Antibody Fv variants against a bacterial glutaredoxin domain-containing protein

The site on this bacterial glutaredoxin domain-containing protein posed a mixed chemical problem. Exposed methionine and aromatic side chains lay among acidic and basic ones, so a binder had to cover nonpolar surface without burying unpaired charges. All structures and binding effects described here were computed, and none was measured.

Target sequence: MTDGNTGTTVVYWRKMCGFCARLLGELEQAGVDVELRDIWEDPEAAALSARERGGRDGPTVVLPDGRAITNPPPDALIAHLTAGS

Starting Fv: VH: QVQLVESGGGVVRPGRSLRLSCAASGFTFSDHDMNWVRQAPGKGLEWVAYIRRSGGRKYYRDSVKGRFTISRDDSKNTLYLQMNSLRTEDTAVYYCARDPPIKNVIVSVAYGMDVWGLGTTVTVSS VL: DIVMTQSPLSLSVTPGEPASISCRSSQSLLDSDGYMILDWYLQKPGHSPQLLIYLISKRFSGVPDRFSGSGSGTEYTLKISRVEAEDVGVYYCMQSTQLPPTFGQGTKLEIK

Backbone model:
Amino acid sequence: MTDGNTGTTVVYWRKMCGFCARLLGELEQAGVDVELRDIWEDPEAAALSARERGGRDGPTVVLPDGRAITNPPPDALIAHLTAGS
Amino acid sequence: QVQLVESGGGVVRPGRSLRLSCAASGFTFSDHDMNWVRQAPGKGLEWVAYIRRSGGRKYYRDSVKGRFTISRDDSKNTLYLQMNSLRTEDTAVYYCARDPPIKNVIVSVAYGMDVWGLGTTVTVSS
Amino acid sequence: DIVMTQSPLSLSVTPGEPASISCRSSQSLLDSDGYMILDWYLQKPGHSPQLLIYLISKRFSGVPDRFSGSGSGTEYTLKISRVEAEDVGVYYCMQSTQLPPTFGQGTKLEIK
Repeated sequence: MTDGNTGTTVVYWRKMCGFCARLLGELEQAGVDVELRDIWEDPEAAALSARERGGRDGPTVVLPDGRAITNPPPDALIAHLTAGS
Repeated sequence: QVQLVESGGGVVRPGRSLRLSCAASGFTFSDHDMNWVRQAPGKGLEWVAYIRRSGGRKYYRDSVKGRFTISRDDSKNTLYLQMNSLRTEDTAVYYCARDPPIKNVIVSVAYGMDVWGLGTTVTVSS
Repeated sequence: DIVMTQSPLSLSVTPGEPASISCRSSQSLLDSDGYMILDWYLQKPGHSPQLLIYLISKRFSGVPDRFSGSGSGTEYTLKISRVEAEDVGVYYCMQSTQLPPTFGQGTKLEIK
């Protein structure tokens, strides 16, 4: 039940994160638009990411429907986000 | 022209302090994370410290933690390294280096020191 | 800390011939799905380091296409397809996948 259900995918990421670099690189190459939240700058983003990851590493992705996914495979995420096109 | 110029190096005895400055020009300094990297005489490169563009996060190599403080003043386009309790093993050329700007969707923003300064020499000797 | 080990530490190359420098990490990323954030720098004699390659294989702006990077897991390679006199210097790999960022010990390239 969230404001995150705006039709925008949100990626919670940080610098010096190999998984984040892979996901963001593949999203850019595929031309998939996302909203970015830098967890090293935004305390609320950091708290959300930490809660959703539960100690796992990698980016947190919040889909337009509000569902959160920790470190999704980039090709699977891209396929999901582009399926209705 | 994009440029970084360090200053403040010198010769000091162990236990003393020095403050290094890095003056930036030719680019929007506030868009970039910044690093200090050092190189002891005849040795390789060693990362020392990092600061976010907001100034909100700072990281240090373990050997300098508690003794060195990285800071920035965006109104003066200047990065600083305050070095306290200097030791002989801190003797090196100190470089400041910028990371690429952080954007909404850029694969490259998490890495790479794309502009380096000229270096300033710090010598700590008895 | 992740230790980056370069080999060879010194390389003497005839102009026009290829050169290859390897960099091995003491630890892989947590699994094979992550990227090693790995860069290559060149420090020419008497100069500051300069970025050549970022994210394993991407050439920085203005870097000639005779430079290429590759690798995965714990093994990474910088190749120069045809060495020129201006390529002389010390080459460093660096990881910033995990804090603290760490450099390899350097590879000196000379012209014979």

Binder residues are marked HC (heavy chain) or LC (light chain) and numbered sequentially along each chain. At the start, CDR-H2 surrounded target Trp40, and HC Arg52 formed salt bridges with target Asp38 and Glu41. HC Asp33 and HC Asp99 paired with target Lys15, while the light chain covered target Met16 and the adjoining helix. Each variant was compared with the best design so far, called the parent sequence.

1. HC Tyr59Pro replaced a CDR-H2 ring that rested against target Trp40. Predicted binding persisted essentially unchanged, and the parent sequence was kept. Proline only grazed the tryptophan, and HC Arg57 lost its hydrogen bond to that residue's backbone. New CDR-H3 contacts with target Gly25 and Lys15 may have compensated.

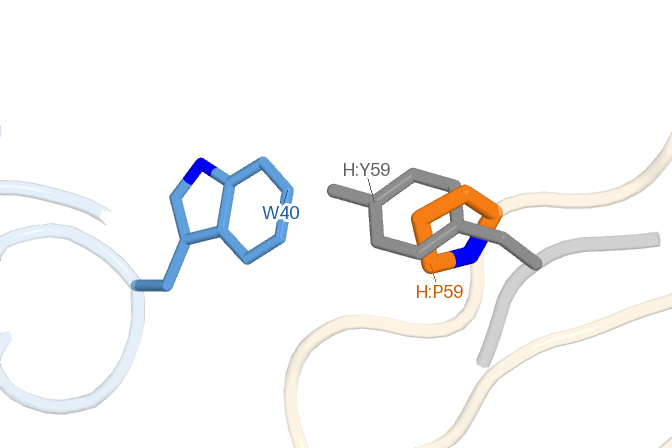
HC Tyr59Pro beside target Trp40, with the old side chain in gray, the new one in orange and the target in blue. In every panel, a dashed line is a polar contact in that particular model; the text goes by what most predictions agree on, which may be fewer bonds.

2. HC Arg53Asn removed a CDR-H2 charge that had no stable partner on the target. The variant was predicted to bind on par with the parent sequence and was set aside. Asparagine only brushed target Glu41, so little was apparently lost or gained.

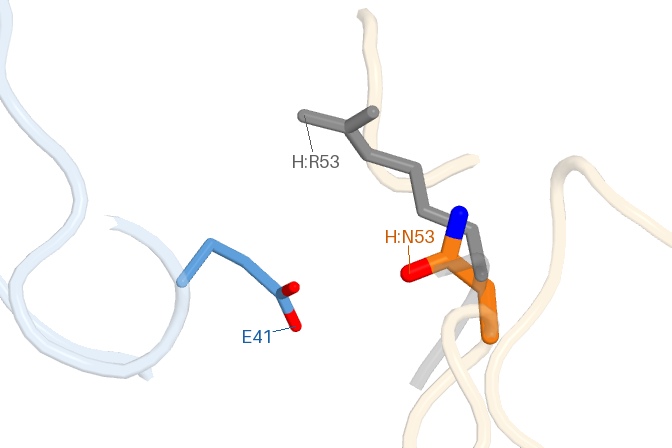
HC Arg53Asn with target Glu41.

3. LC Leu30Trp enlarged a CDR-L1 residue lying against target Phe19. Computed affinity was maintained, and the change was not kept. Tryptophan found no lasting contact, suggesting that the leucine's packing had contributed little.

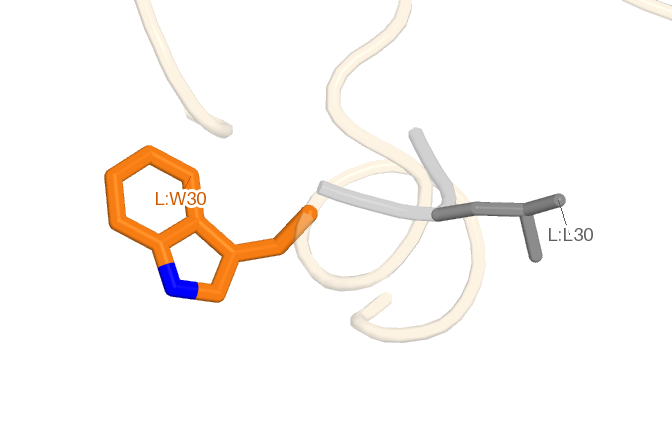
LC Leu30Trp, with the old binder laid onto the new pose and no target residue near enough to draw.

4. HC Ile102Met put a flexible chain at a CDR-H3 position that just reached target Asp38. In the model this made for an equivalent binder, so isoleucine stayed. Methionine lay against target Trp13 and HC Arg53 gained a salt bridge with target Asp38, but HC Asp33 approached the similarly charged target Glu41. These effects may have cancelled.

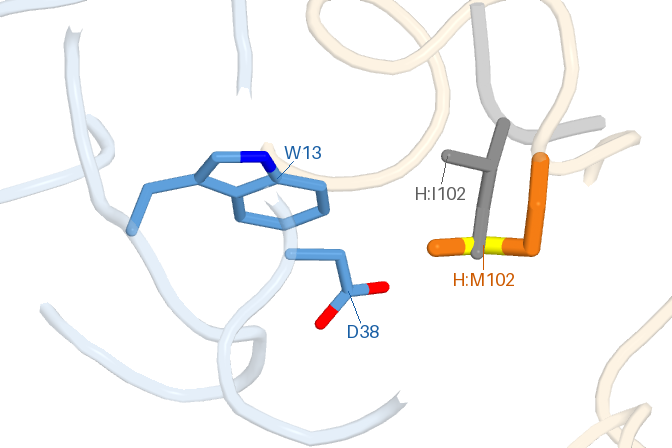
HC Ile102Met with target Trp13 and Asp38.

5. HC Ile106Trp enlarged a CDR-H3 residue in marginal contact with target Glu28. The predicted change in binding was negligible, and the parent sequence stood. The indole covered target Ala21, Leu24 and Gly25, and HC Tyr111 met target Lys15 and Met16, while HC Arg57 lost its hydrogen bond to the backbone of target Trp40. The contacts did not clearly explain why the added packing brought nothing.

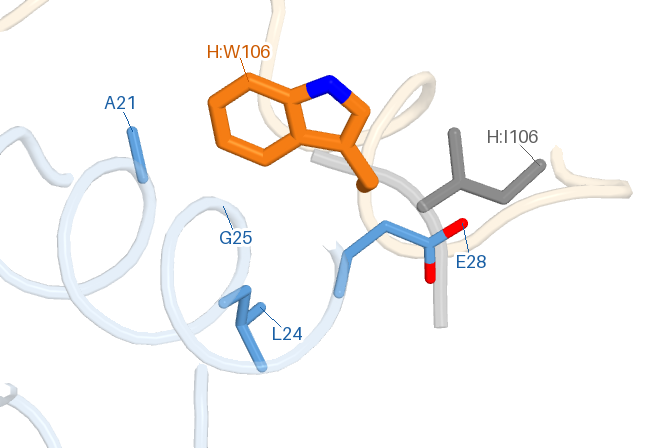
HC Ile106Trp with target Ala21, Leu24, Gly25 and Glu28.

6. LC Asp33Leu removed a CDR-L1 aspartate that held target Arg22 by a salt bridge and a backbone hydrogen bond. This yielded a binder expected to match the parent sequence, and it was not carried forward. Leucine settled against target Phe19 instead. Exposed salt bridges often contribute little in water, so nonpolar contact was plausibly an even trade.

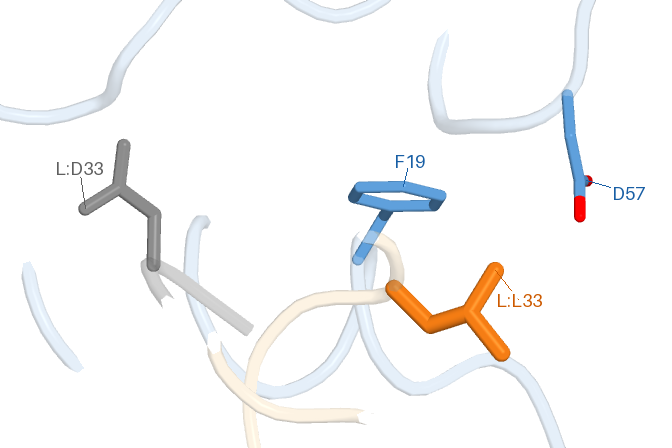
LC Asp33Leu with target Phe19 and Asp57, the old binder laid onto the new pose.

7. HC Gly56Ser in CDR-H2 and HC Asn104Arg in CDR-H3 altered two positions without persistent target contacts. Predicted binding improved, and both changes entered the parent sequence. Serine hydrogen-bonded to the backbone of target Trp40 as HC Arg57 ceased to, and the new arginine skimmed target Leu36 and Arg37. HC Ser108 met target Glu28, while CDR-L3 lost some packing against target Trp40 and Met16. Added polar reach may have helped, but neither change could be credited alone.

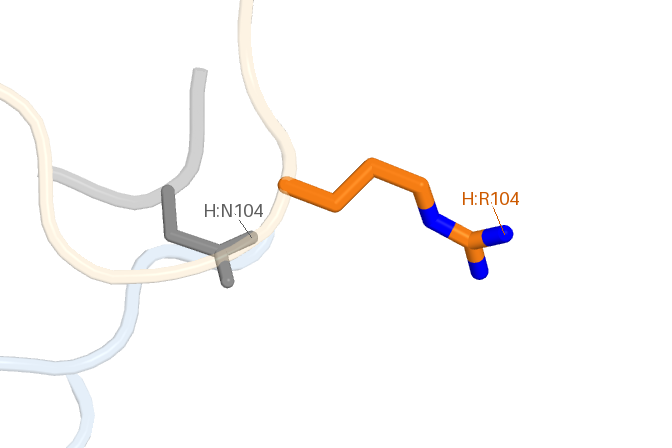
HC Asn104Arg, with the old binder laid onto the new pose and no target residue near enough to draw.

8. LC Gly34Trp added a large ring where CDR-L1 passed lightly over target Gly18 and Phe19. The variant was modelled as binding about as well as the parent sequence, which was retained. Tryptophan covered both residues, and LC Pro101 regained target Met16. As with the earlier CDR-L1 changes, packing around target Phe19 seemed to matter little.

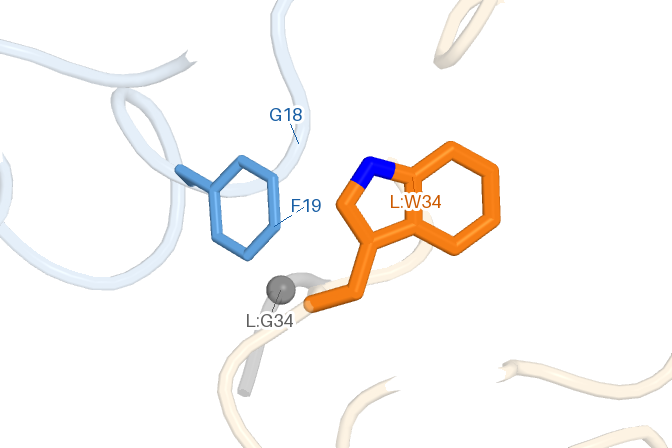
LC Gly34Trp with target Gly18 and Phe19.

9. HC Arg57Met removed the charge from a CDR-H2 side chain lying against target Trp40. Computed affinity decreased, so arginine stayed. Methionine still touched the tryptophan, but HC Tyr59 no longer did. A guanidinium group can form a cation–π interaction with an indole, which may have been what methionine failed to replace.

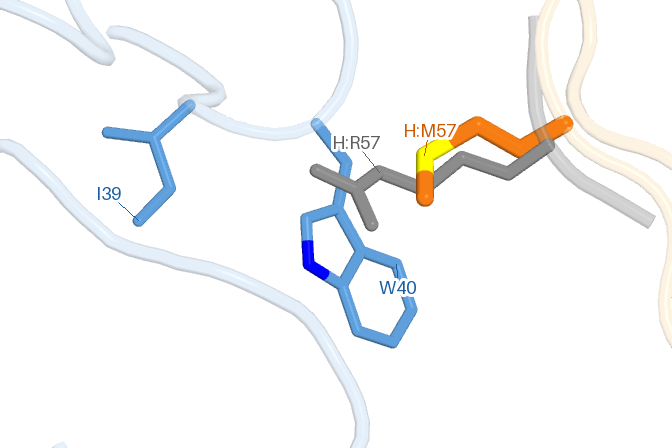
HC Arg57Met with target Ile39 and Trp40.

10. LC Leu99Val shortened a CDR-L3 residue in contact with target Met16. This made for a better predicted binder, which became the parent sequence. Valine kept the methionine contact. HC Val109 shifted from target Trp13 to target Glu28, taking over from HC Ser108, and HC Ser56 lost its bond to target Trp40. The smaller side chain perhaps let the Fv settle differently, though the contacts gave no clear reason.

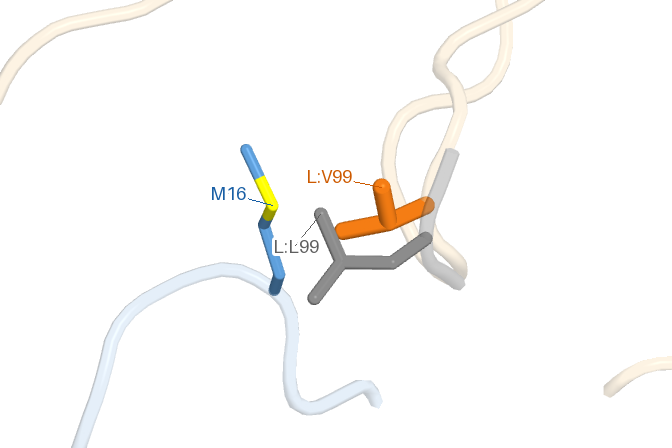
LC Leu99Val with target Met16.

11. HC Tyr50Trp and HC Tyr111Asn changed a CDR-H2 tyrosine touching target Met16 and Trp40 and a CDR-H3 tyrosine touching target Ala21. The computed effect on binding was a decrease, and both were dropped. HC Trp50 kept target Trp40 but traded target Met16 for Lys15, while HC Asn111 made no lasting contact. Either loss of nonpolar packing could have been responsible.

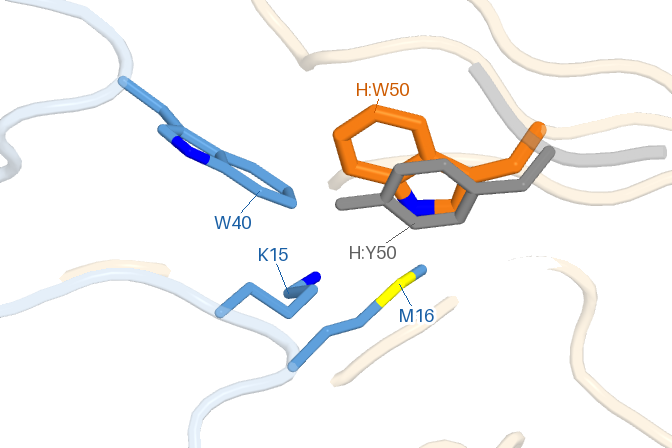
HC Tyr50Trp with target Lys15, Met16 and Trp40.

12. HC Asp99Glu lengthened the CDR-H3 acid paired with target Lys15. It yielded a binder predicted to be tighter, and the change was adopted. The salt bridge remained, HC Val105 reached target Asp33, and LC Tyr54 hydrogen-bonded to target Glu28. The extra methylene may have preserved the ion pair while giving the loop room to fit better.

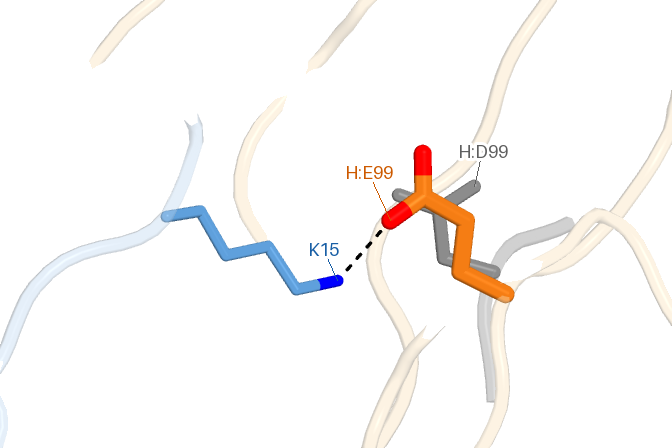
HC Asp99Glu with target Lys15.

13. HC Arg57Val put a short, branched residue in place of the arginine on target Trp40. Predicted binding deteriorated sharply, and the change was rejected. Valine still touched the ring, and HC Ser56 and HC Ser108 gained hydrogen bonds, but HC Val105 and HC Ile106 let go of target Asp33 and Val34. Together with the methionine variant, this suggested that the position needed length and positive charge as well as nonpolar contact.

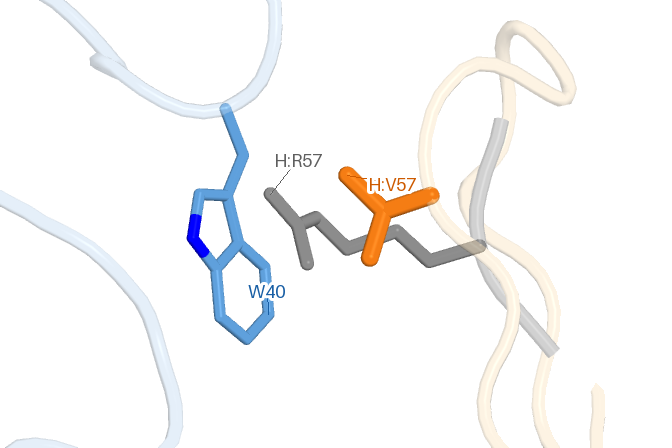
HC Arg57Val with target Trp40.

14. HC Ile102Asp introduced an acid at a CDR-H3 position that by then rested against target Lys15. The variant was predicted to bind far less well than the parent sequence and was discarded. Aspartate touched target Trp13 but sat close to target Asp38. HC Ile106 lost target Val34, and LC Asp33 lost a backbone bond to target Phe19. Since methionine had been tolerated here, charge repulsion and lost nonpolar cover were the likely causes.

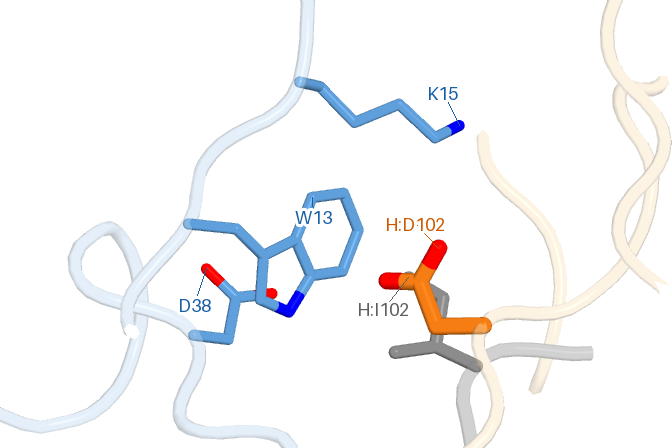
HC Ile102Asp with target Trp13, Lys15 and Asp38.

15. LC Tyr54Arg and LC Lys58His were made together. The framework tyrosine had hydrogen-bonded to target Glu28, while the CDR-L2 lysine lay on target Gly25 and bonded to its backbone and to target Gln29. Computed affinity fell steeply, and neither change was kept. Neither new residue held the target, and LC Asp33 lost its backbone bond to target Phe19. Losing these polar links to the helix probably explained the fall, though the two effects could not be separated.

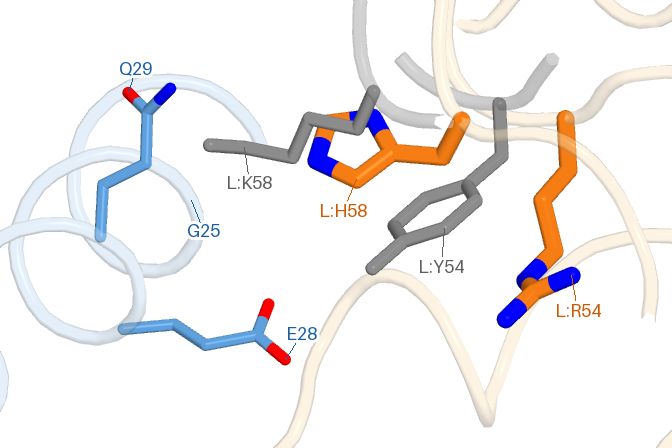
LC Tyr54Arg and LC Lys58His with target Gly25, Glu28 and Gln29.

16. LC Pro101Tyr replaced a CDR-L3 proline that had no stable target contact in the parent sequence. The model indicated a better binder, and the change was kept. Tyrosine packed against target Met16, while LC Ile37 lost that residue and LC Tyr35 lost target Gly18. Aromatic rings interact favorably with methionine sulfur, which may have outweighed those losses.

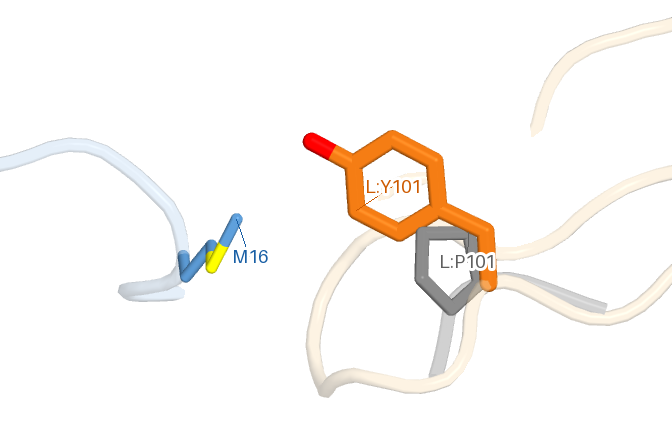
LC Pro101Tyr with target Met16.

Variant 16 was the best design overall, combining HC Gly56Ser, HC Asp99Glu, HC Asn104Arg, LC Leu99Val and LC Pro101Tyr. It was predicted to bind far better than the starting Fv, and its interface was modelled with confidence.

Final Fv: VH: QVQLVESGGGVVRPGRSLRLSCAASGFTFSDHDMNWVRQAPGKGLEWVAYIRRSGSRKYYRDSVKGRFTISRDDSKNTLYLQMNSLRTEDTAVYYCAREPPIKRVIVSVAYGMDVWGLGTTVTVSS VL: DIVMTQSPLSLSVTPGEPASISCRSSQSLLDSDGYMILDWYLQKPGHSPQLLIYLISKRFSGVPDRFSGSGSGTEYTLKISRVEAEDVGVYYCMQSTQVPYTFGQGTKLEIK

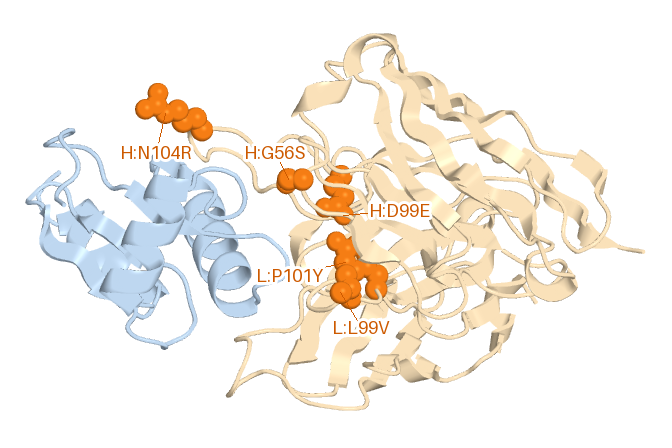
The final complex, with the target in pale blue, the binder in pale orange and side chains that differ from the start as orange spheres.

The predictions favored a binder built around target Lys15, Met16 and Trp40. Target Lys15 was held by the acids HC Asp33 and HC Glu99, with glutamate preferred to aspartate at the latter position, and by nonpolar HC Ile102. Target Met16 was best served by compact LC Val99 and aromatic LC Tyr101, alongside HC Tyr50 and HC Tyr59. At target Trp40, HC Arg57 was preferred to either nonpolar replacement, while HC Arg52 paired with the neighboring target Asp38 and Glu41.

Around this core, the favored design included the jointly introduced HC Ser56 and HC Arg104, which ended up bonded to target Glu41 and Glu35, respectively. CDR-H3 made backbone hydrogen bonds with target Val34 and Leu36, and LC Lys58 engaged target Gly25, Glu28 and Gln29.

The predictions disfavored an acid at HC 102 beside target Asp38, loss of HC Arg57, and the paired replacements tried at HC 50 and 111 and at LC 54 and 58. Extra bulk in CDR-L1 or at HC 106 brought no predicted gain, even where it added contact.